The target was a bacterial WGR domain-containing protein.

Target sequence: MFDLLTIALEAHSEELNRHRRYEVSVGRDLLGDWVVWVHYGRVGTPLRELRLVSPDLEEARTVVQDRLRRRLSAPKRIGCRYTLRQLNTPNGMQLSEWVSPTMMADLV

Starting nanobody binder, numbered sequentially along the chain: EVQLVESGGGLVQPGGSLRLSCAASGFSFSRYPMIGWVRRAPGKGEELVARIFTKSGRTSYADSVKGRFTISADISKNTAYLQMNSLRVEDTAVYYCAKDGFGLPGGLGDVDYWGQGTLVTVSS

The predicted pose of the binder on its target:
């Protein structure tokens, strides 16, 4: 059974009635390929789902970084920022290889 | 409308070989990012066996079959193959091909379509 690196973000504004979740999970499946799994949408509703499967570690890293980087523009686009709600870093994975310390500091 | 038809199963002795075929219709292999083989042994759940990424041609295998099985695809014939060598009794199962491959560990994955399967029996 694979452990998944999981980064769950939420953006909330009571004033604008915005309650959004963005969850990125990544790990290797039973065939050893990388899977990036994204769940997103309004908190309290069924979340939408995106999935990428790739044999290439660097492609998977790029997807994770691009998805998280796009969340950093939320204050300008939607009027509230995403902040970290859950983080799981499994044995054998280094968070810094997937999310730079600078990016993580911007999400906390 | 999407069909996957497996063939090539049968009875074989340990150490023997079989070649399974998966003919697809209703979709093109080039439209989907990957095609895979899954097997179900009696009394067990599904096991992901092999995957081929349709654009690059790269392949991936379960540890239990690595070095013995080879997945391939012929885009022009819209057909995937599983060459199974050095067969063992524990390879006995119904084999299915599927588009879009597998889910994450713990059964959260998505197997979009299965054919009827082809039975492989490895017995002396």
């Amino acid at each position: 059974m694979f452990d998944l690196l999981t980064i769950a973000l939420e953006a909330h504004s009571e004033e604008l009635n915005r309650h959004r979740r963005y969850e990125v999970s990544v790990g290797r499946d039973l065939l050893g390929d990388w899977v990036v799994w994204v769940h997103y949408g309004r908190v309290g509703t069924p979340l939408r789902e995106l999935r990428l499967v790739s044999p290439d570690l660097e492609e998977a890293r790029t997807v994770v970084q691009d998805r998280l980087r796009r969340r950093l523009s939320a204050p300008k686009r939607i009027g509230c920022r995403y902040t970290l709600r859950q983080l799981n870093t499994p044995n054998g994975m280094q968070l810094s290889e997937w999310v730079s310390p600078t990016m993580m500091a911007d999400l906390v | 409308e999407v069909q996957l038809v497996e063939s090539g199963g049968g009875l074989v002795q340990p150490g023997g070989s079989l070649r399974l075929s998966c003919a697809a219709s209703g979709f093109s292999f080039s439209r989907y990012p990957m095609i895979g083989w899954v097997r179900r042994a009696p009394g067990k759940g599904e096991e992901l066996v092999a995957r081929i990424f349709t654009k690059s041609g790269r392949t991936s295998y379960a540890d239990s079959v690595k070095g013995r099985f080879t997945i391939s695809a012929d885009i022009s014939k819209n057909t995937a193959y599983l060459q199974m060598n050095s067969l063992r009794v524990e390879d006995t199962a119904v084999y299915y091909c599927a588009k879009d491959g597998f889910g994450l560990p713990g059964g959260l994955g998505d197997v979009d379509y299965w054919g009827q399967g082809t039975l492989v029996t490895v017995s002396s």

Each structure and effect described here comes from computational prediction, not from measurement.

## Variant 1

Changing binder Pro105 to Val and Gly109 to Glu, both in CDR3, was predicted to impair binding. Pro105 had rested against target Phe2, and Gly109 had grazed target Arg51. The variant could not be placed reliably, perhaps because replacing a proline and a glycine altered the loop's shape. The starting design remained the baseline.

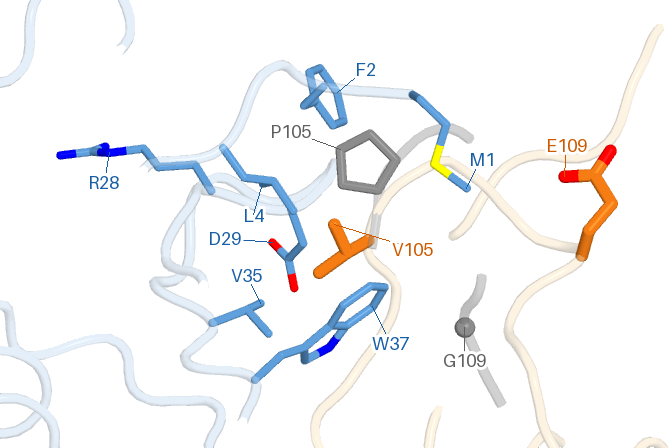
Pro105 to Val and Gly109 to Glu, with old side chains gray, new ones orange and target residues, including Phe2, Asp29 and Trp37, blue. In every panel, a dashed line is a polar contact in that particular model; the description keeps to bonds found in a majority of the models.

## Variant 2

With binder Arg51 to Trp in CDR2 and Asp110 to Leu in CDR3, computed binding went down. The arginine had formed salt bridges with target Asp29 and Asp33 and lain against Leu31 and Val53, while Asp110 had skimmed the target's own Arg51. No dependable pose emerged, plausibly because tryptophan cannot supply the charge those aspartates favor.

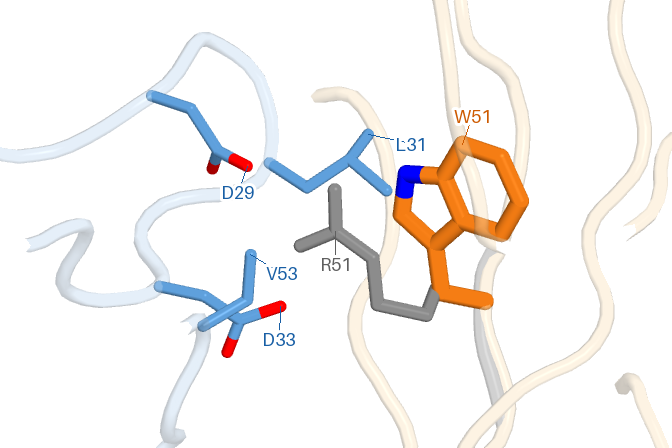
Binder Arg51 to Trp, overlaid on the baseline pose, with target Asp29, Leu31, Asp33 and Val53.

## Variant 3

The CDR3 changes Pro105 to Met and Gly106 to His were predicted to be damaging. The original residues had met the target's N-terminus, Pro105 at Phe2 and Gly106 marginally at Met1. Larger side chains may have fitted poorly there, although their placement was uncertain.

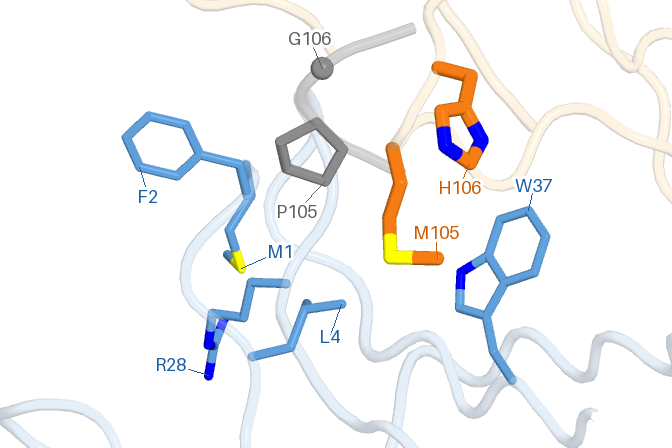
Pro105 to Met and Gly106 to His, with target residues including Met1, Phe2 and Leu4.

## Variant 4

Binder Arg51 to Lys, combined with Phe102 to Leu in CDR3, lowered computed binding. Phe102 had made only glancing contact with target Asp29 and Arg51. Lysine kept the positive charge but may have spanned target Asp29 and Asp33 less well than arginine's broad guanidinium group. There was no reliable pose in which to check this.

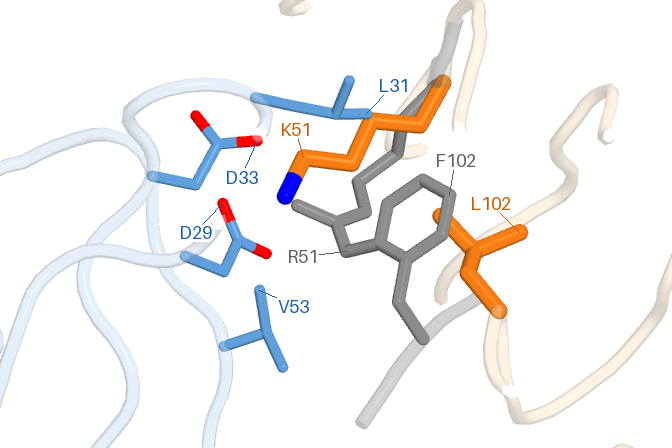
Binder Arg51 to Lys and Phe102 to Leu, overlaid on the baseline pose, with target Asp29, Leu31, Asp33 and Val53.

## Variant 5

Changing binder Arg51 to Ser and Gly106 to Gln was predicted to impair binding. Serine is short and neutral, unable to reproduce the salt bridges, and glutamine added bulk where glycine had brushed target Met1. The new contacts were unresolved. The Trp, Lys and Ser results together suggested a need for arginine, although each came with a second change.

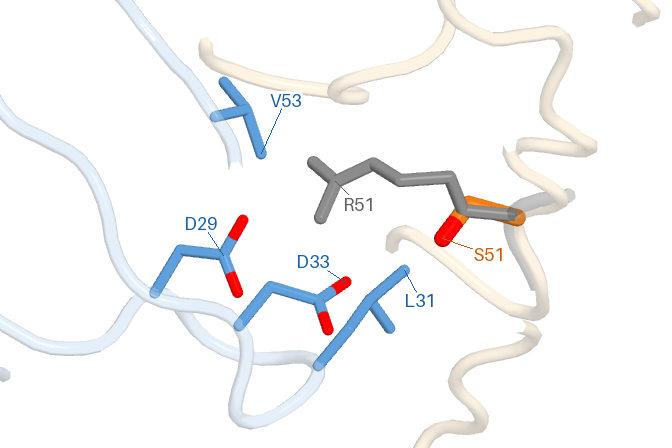
Binder Arg51 to Ser, overlaid on the baseline pose, with target Asp29, Leu31, Asp33 and Val53.

## Variant 6

Computed binding went down with binder Phe102 to His and Gly106 to Glu. Both original residues had been at the fringe of the interface, and the variant had no trustworthy pose, so the contacts did not explain the decline.

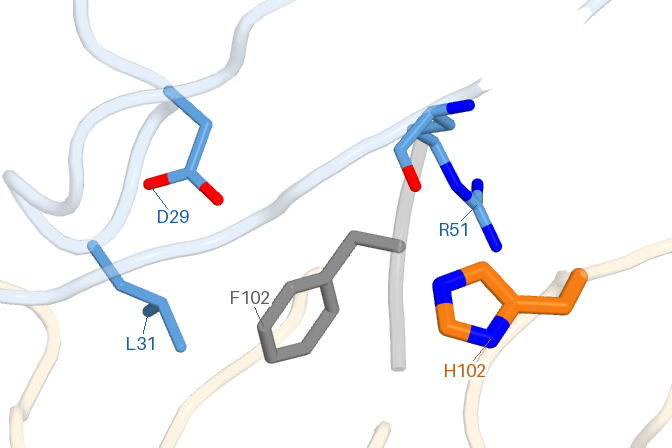
Phe102 to His, overlaid on the baseline pose, with target Asp29, Leu31 and Arg51.

## Variant 7

Pro33 to His in CDR1, together with Pro105 to Ile in CDR3, was predicted to be damaging. Pro33 had made no persistent target contact, whereas Pro105 had leaned on target Phe2. The binder's position became uncertain, possibly because losing both prolines loosened the loops.

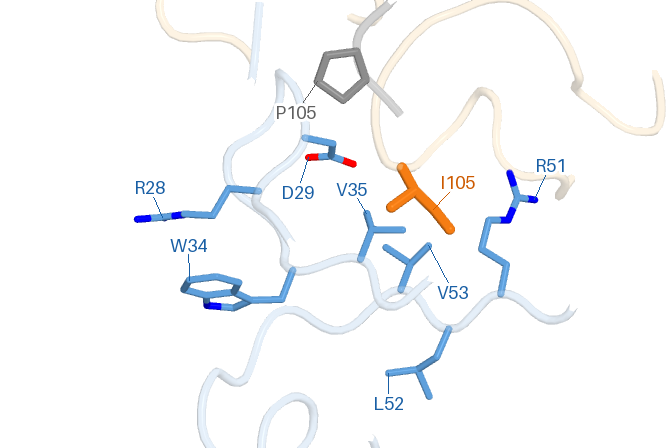
Pro105 to Ile, overlaid on the baseline pose, with target residues including Asp29, Val35 and Arg51.

## Variant 8

Arg58 to Tyr in CDR2 and Pro105 to Ile in CDR3 were predicted to impair binding. The replaced residues had contacted target Pro55 and Phe2, respectively, and no credible new pose was found. Repeated losses on replacing Pro105 hinted that proline suited this baseline, but no variant tested it alone.

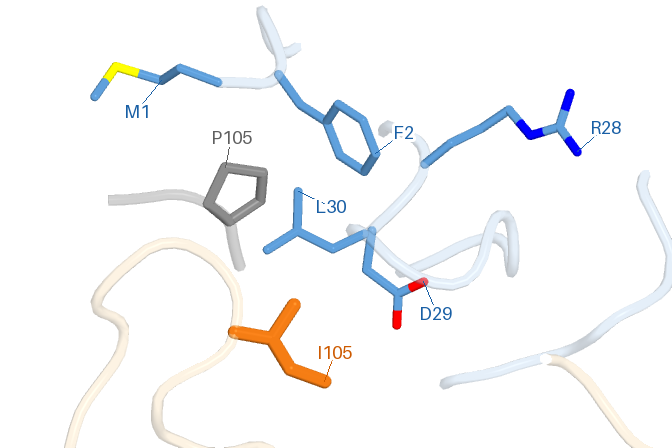
Pro105 to Ile, overlaid on the baseline pose, with target residues including Met1, Phe2 and Arg28.

## Variant 9

With Gly101 to Ser and Phe102 to Asn in CDR3, computed binding went up, and this variant replaced the starting design as the baseline. The pose shifted, separating binder Leu104 from target Trp37 and binder Pro105 from target Phe2. Position 101 made no lasting contact before or after, and Asn102 only brushed target Arg51 and Val53. These contacts did not account for the gain, which may have come from the repositioning itself.

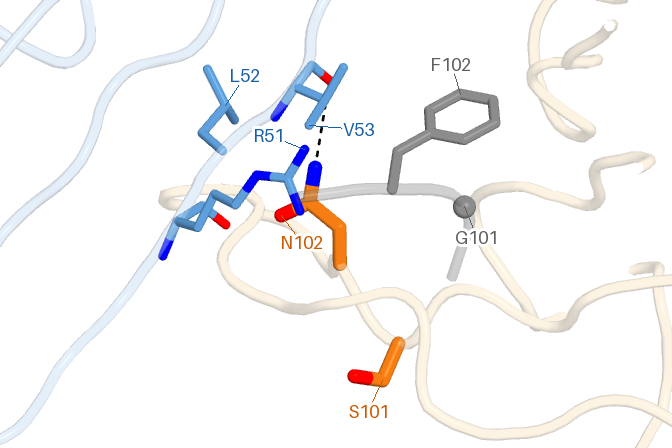
Gly101 to Ser and Phe102 to Asn, with the previous binder overlaid on the new pose beside target Arg51, Leu52 and Val53.

## Variant 10

The CDR3 changes Asp100 to Glu and Asp110 to Gly were predicted to be advantageous and were carried forward. In the shifted pose, Asp110 had formed a salt bridge with target Arg51, while Asp100 had no stable target partner. Glu100 now took over that bridge, probably helped by its longer side chain, and Gly110 kept only slight contact. Binder Gly103 also gained a backbone-to-backbone hydrogen bond with the same arginine.

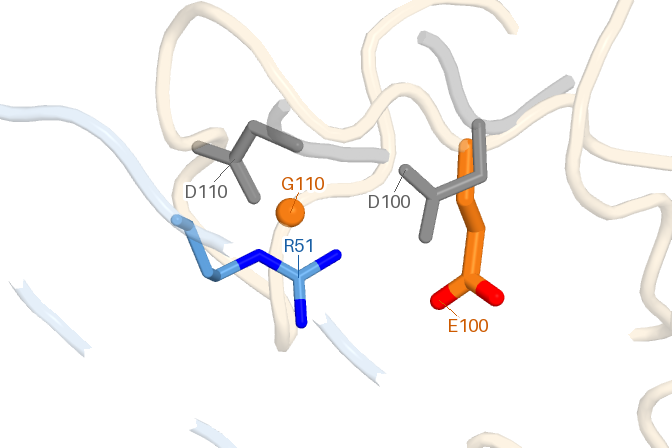
Asp100 to Glu and Asp110 to Gly, with target Arg51.

## Variant 11

Binder Glu100 to Leu and Asn102 to Phe sent computed binding sharply down. Glu100 had paired with target Arg51, and Asn102 had by now settled against target Leu52 and hydrogen-bonded to the backbone of Val53. Neither hydrophobic side chain could supply those polar interactions, a likely reason that no convincing pose remained.

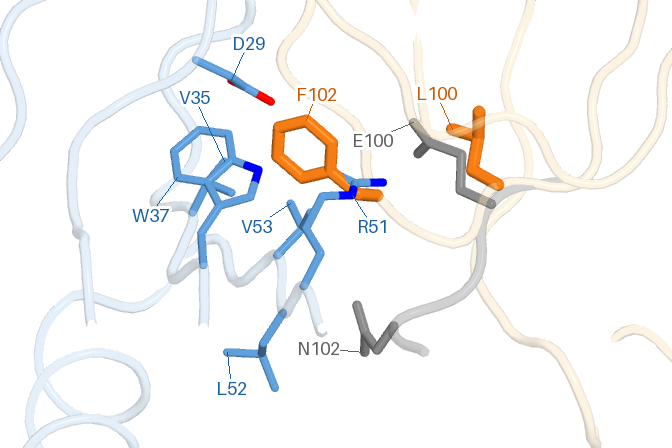
Glu100 to Leu and Asn102 to Phe, overlaid on the baseline pose, with target residues including Arg51, Leu52 and Val53.

## Variant 12

Met34 to Ile in CDR1 and Leu108 to Pro in CDR3 were predicted to improve binding, and both entered the baseline. Ile34 touched target Val53 more lightly than methionine had. Pro108 just reached target Glu49, whereas leucine had made no consistent contact, and binder Leu104 gained packing against target Val36. Proline may have steadied the loop, but the two contributions could not be separated.

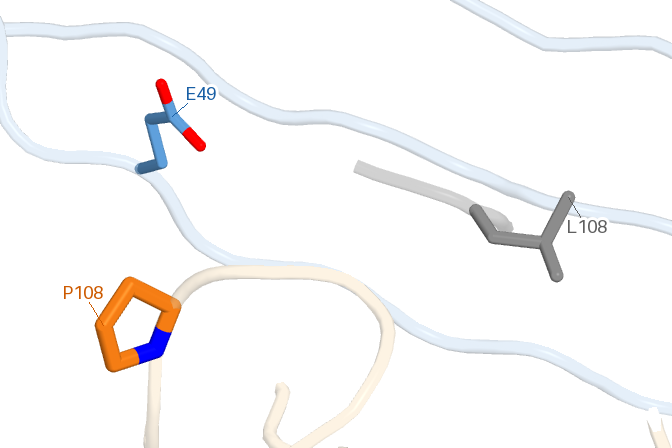
Leu108 to Pro, with the previous binder overlaid on the new pose beside target Glu49.

## Variant 13

Changing Phe53 to Leu in CDR2 and Glu100 to Gln in CDR3 was predicted to be severely damaging. Phe53 had covered target Asp33, Val53, Ser54 and Pro55, a patch that leucine would probably fill less completely. Glutamine resembles glutamate but lacks the charge for a salt bridge with target Arg51. The variant could not be positioned with confidence. As in variant 11, a large loss accompanied removal of that charge, although neither variant isolated it.

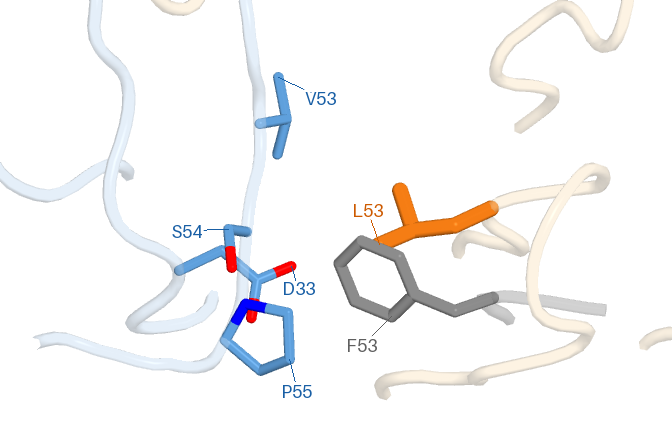
Phe53 to Leu, with target Asp33, Val53, Ser54 and Pro55.

## Variant 14

Computed binding fell with the CDR2 changes Phe53 to Met and Arg58 to Ser. Met53 retained contact with target Val53, Ser54 and Pro55 but not Asp33. Ser58 still met target Pro55 but lost the salt bridge that Arg58 had made with Asp56 in this baseline. New packing between binder Arg51 and target Val53 apparently did not compensate.

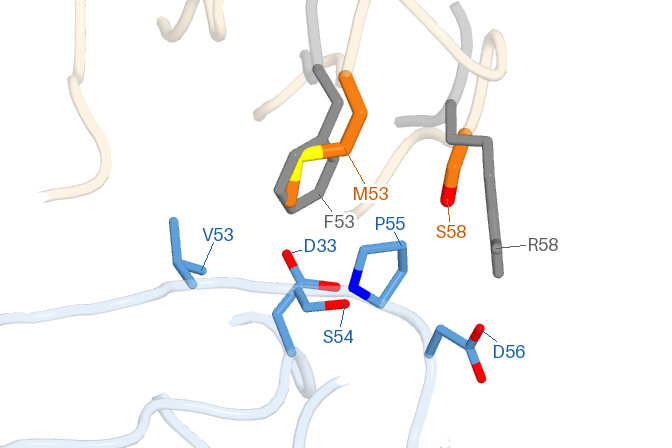
Phe53 to Met and Arg58 to Ser, with target Asp33, Val53, Ser54, Pro55 and Asp56.

## Variant 15

Asn102 to His and Gly103 to Glu in CDR3 were predicted to impair binding. The hydrogen bonds from Asn102 and Gly103 to the target backbone, at Val53 and Arg51 respectively, gave way to faint contacts. Binder Leu104 also parted from target Val36 and Val38. The larger side chains may have kept the loop from lying close to the target strand.

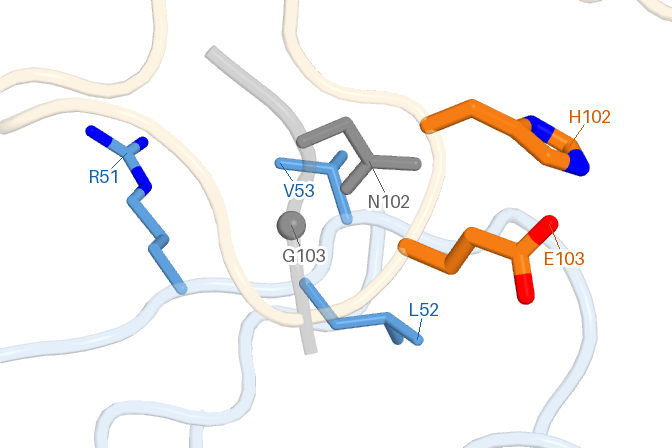
Asn102 to His and Gly103 to Glu, with target Arg51, Leu52 and Val53.

## Variant 16

With Arg58 to Lys in CDR2 and Pro105 to Val in CDR3, computed binding went up, and both changes were kept. Pro105 had only grazed target Leu50 and Arg67, whereas Val105 nestled against target Glu49, Leu50 and Arg51 and formed a backbone-to-backbone hydrogen bond with Glu49. Unlike proline, valine has a backbone NH available for such pairing. The same change had accompanied a loss in variant 1, but with a different partner change and before the pose shifted.

Lys58 stayed against target Pro55 without bridging to Asp56, suggesting that this bridge was dispensable. Binder Arg51 gained packing against target Val53, while binder Leu104 lost its packing with target Val36, Val38 and Arg51.

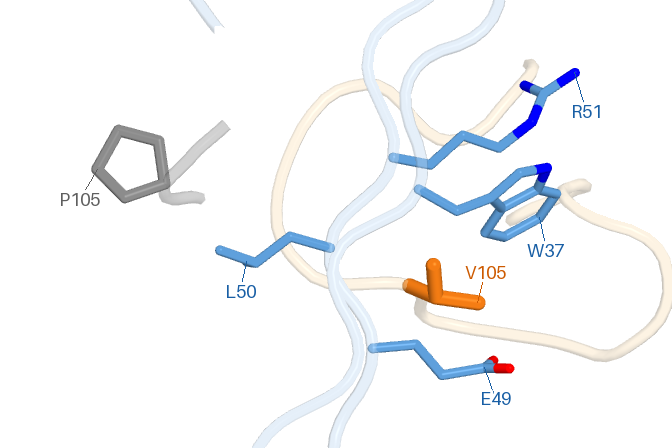
Pro105 to Val, with the previous binder overlaid on the new pose beside target Trp37, Glu49, Leu50 and Arg51.

## Final design and predicted preferences

Variant 16 was the best design overall: EVQLVESGGGLVQPGGSLRLSCAASGFSFSRYPIIGWVRRAPGKGEELVARIFTKSGKTSYADSVKGRFTISADISKNTAYLQMNSLRVEDTAVYYCAKESNGLVGGPGGVDYWGQGTLVTVSS

It carried Met34 to Ile, Arg58 to Lys, Asp100 to Glu, Gly101 to Ser, Phe102 to Asn, Pro105 to Val, Leu108 to Pro and Asp110 to Gly. Its computed binding was far above that of the starting design, and its interface was predicted with moderate confidence.

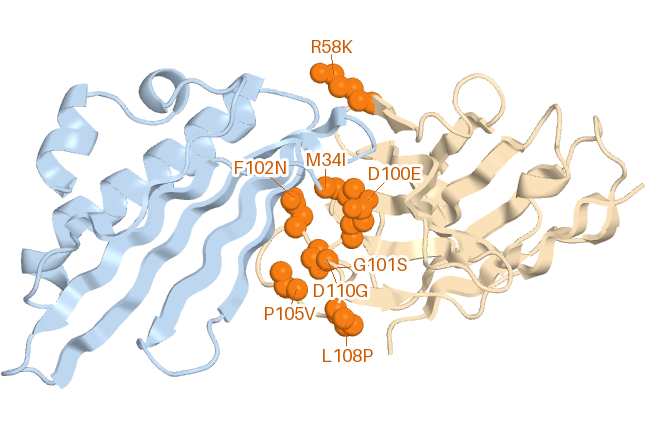
The final complex, with the target pale blue, the binder pale orange and side chains that differ from the start as orange spheres.

The predictions favored a binder that engaged two neighboring parts of the target. At the first, binder Arg51 bridged target Asp29 and Asp33, supported by hydrophobic Leu48 against target Leu31 and small, polar Ser60 hydrogen-bonded to Asp33. The binder's aromatic Phe53 covered target Asp33 and Val53 through Pro55, and its long Lys58 side chain also met Pro55.

At the second, they favored a CDR3 lying along the target strand from Glu49 to Val53. This involved acidic Glu100 paired with target Arg51, compact, polar Asn102 bonded to the Val53 backbone, and Gly103 and Val105 paired backbone to backbone with the strand. Hydrophobic Leu104 rested on target Leu50, while the backbones of Ser101 and Gly110 also held target Arg51.

Because all changes came in pairs, preferences at single positions remained inferences. Within that limit, the predictions argued against replacing binder Arg51 or Phe53, placing bulky residues at 102 and 103 and, most strongly, removing the negative charge at 100.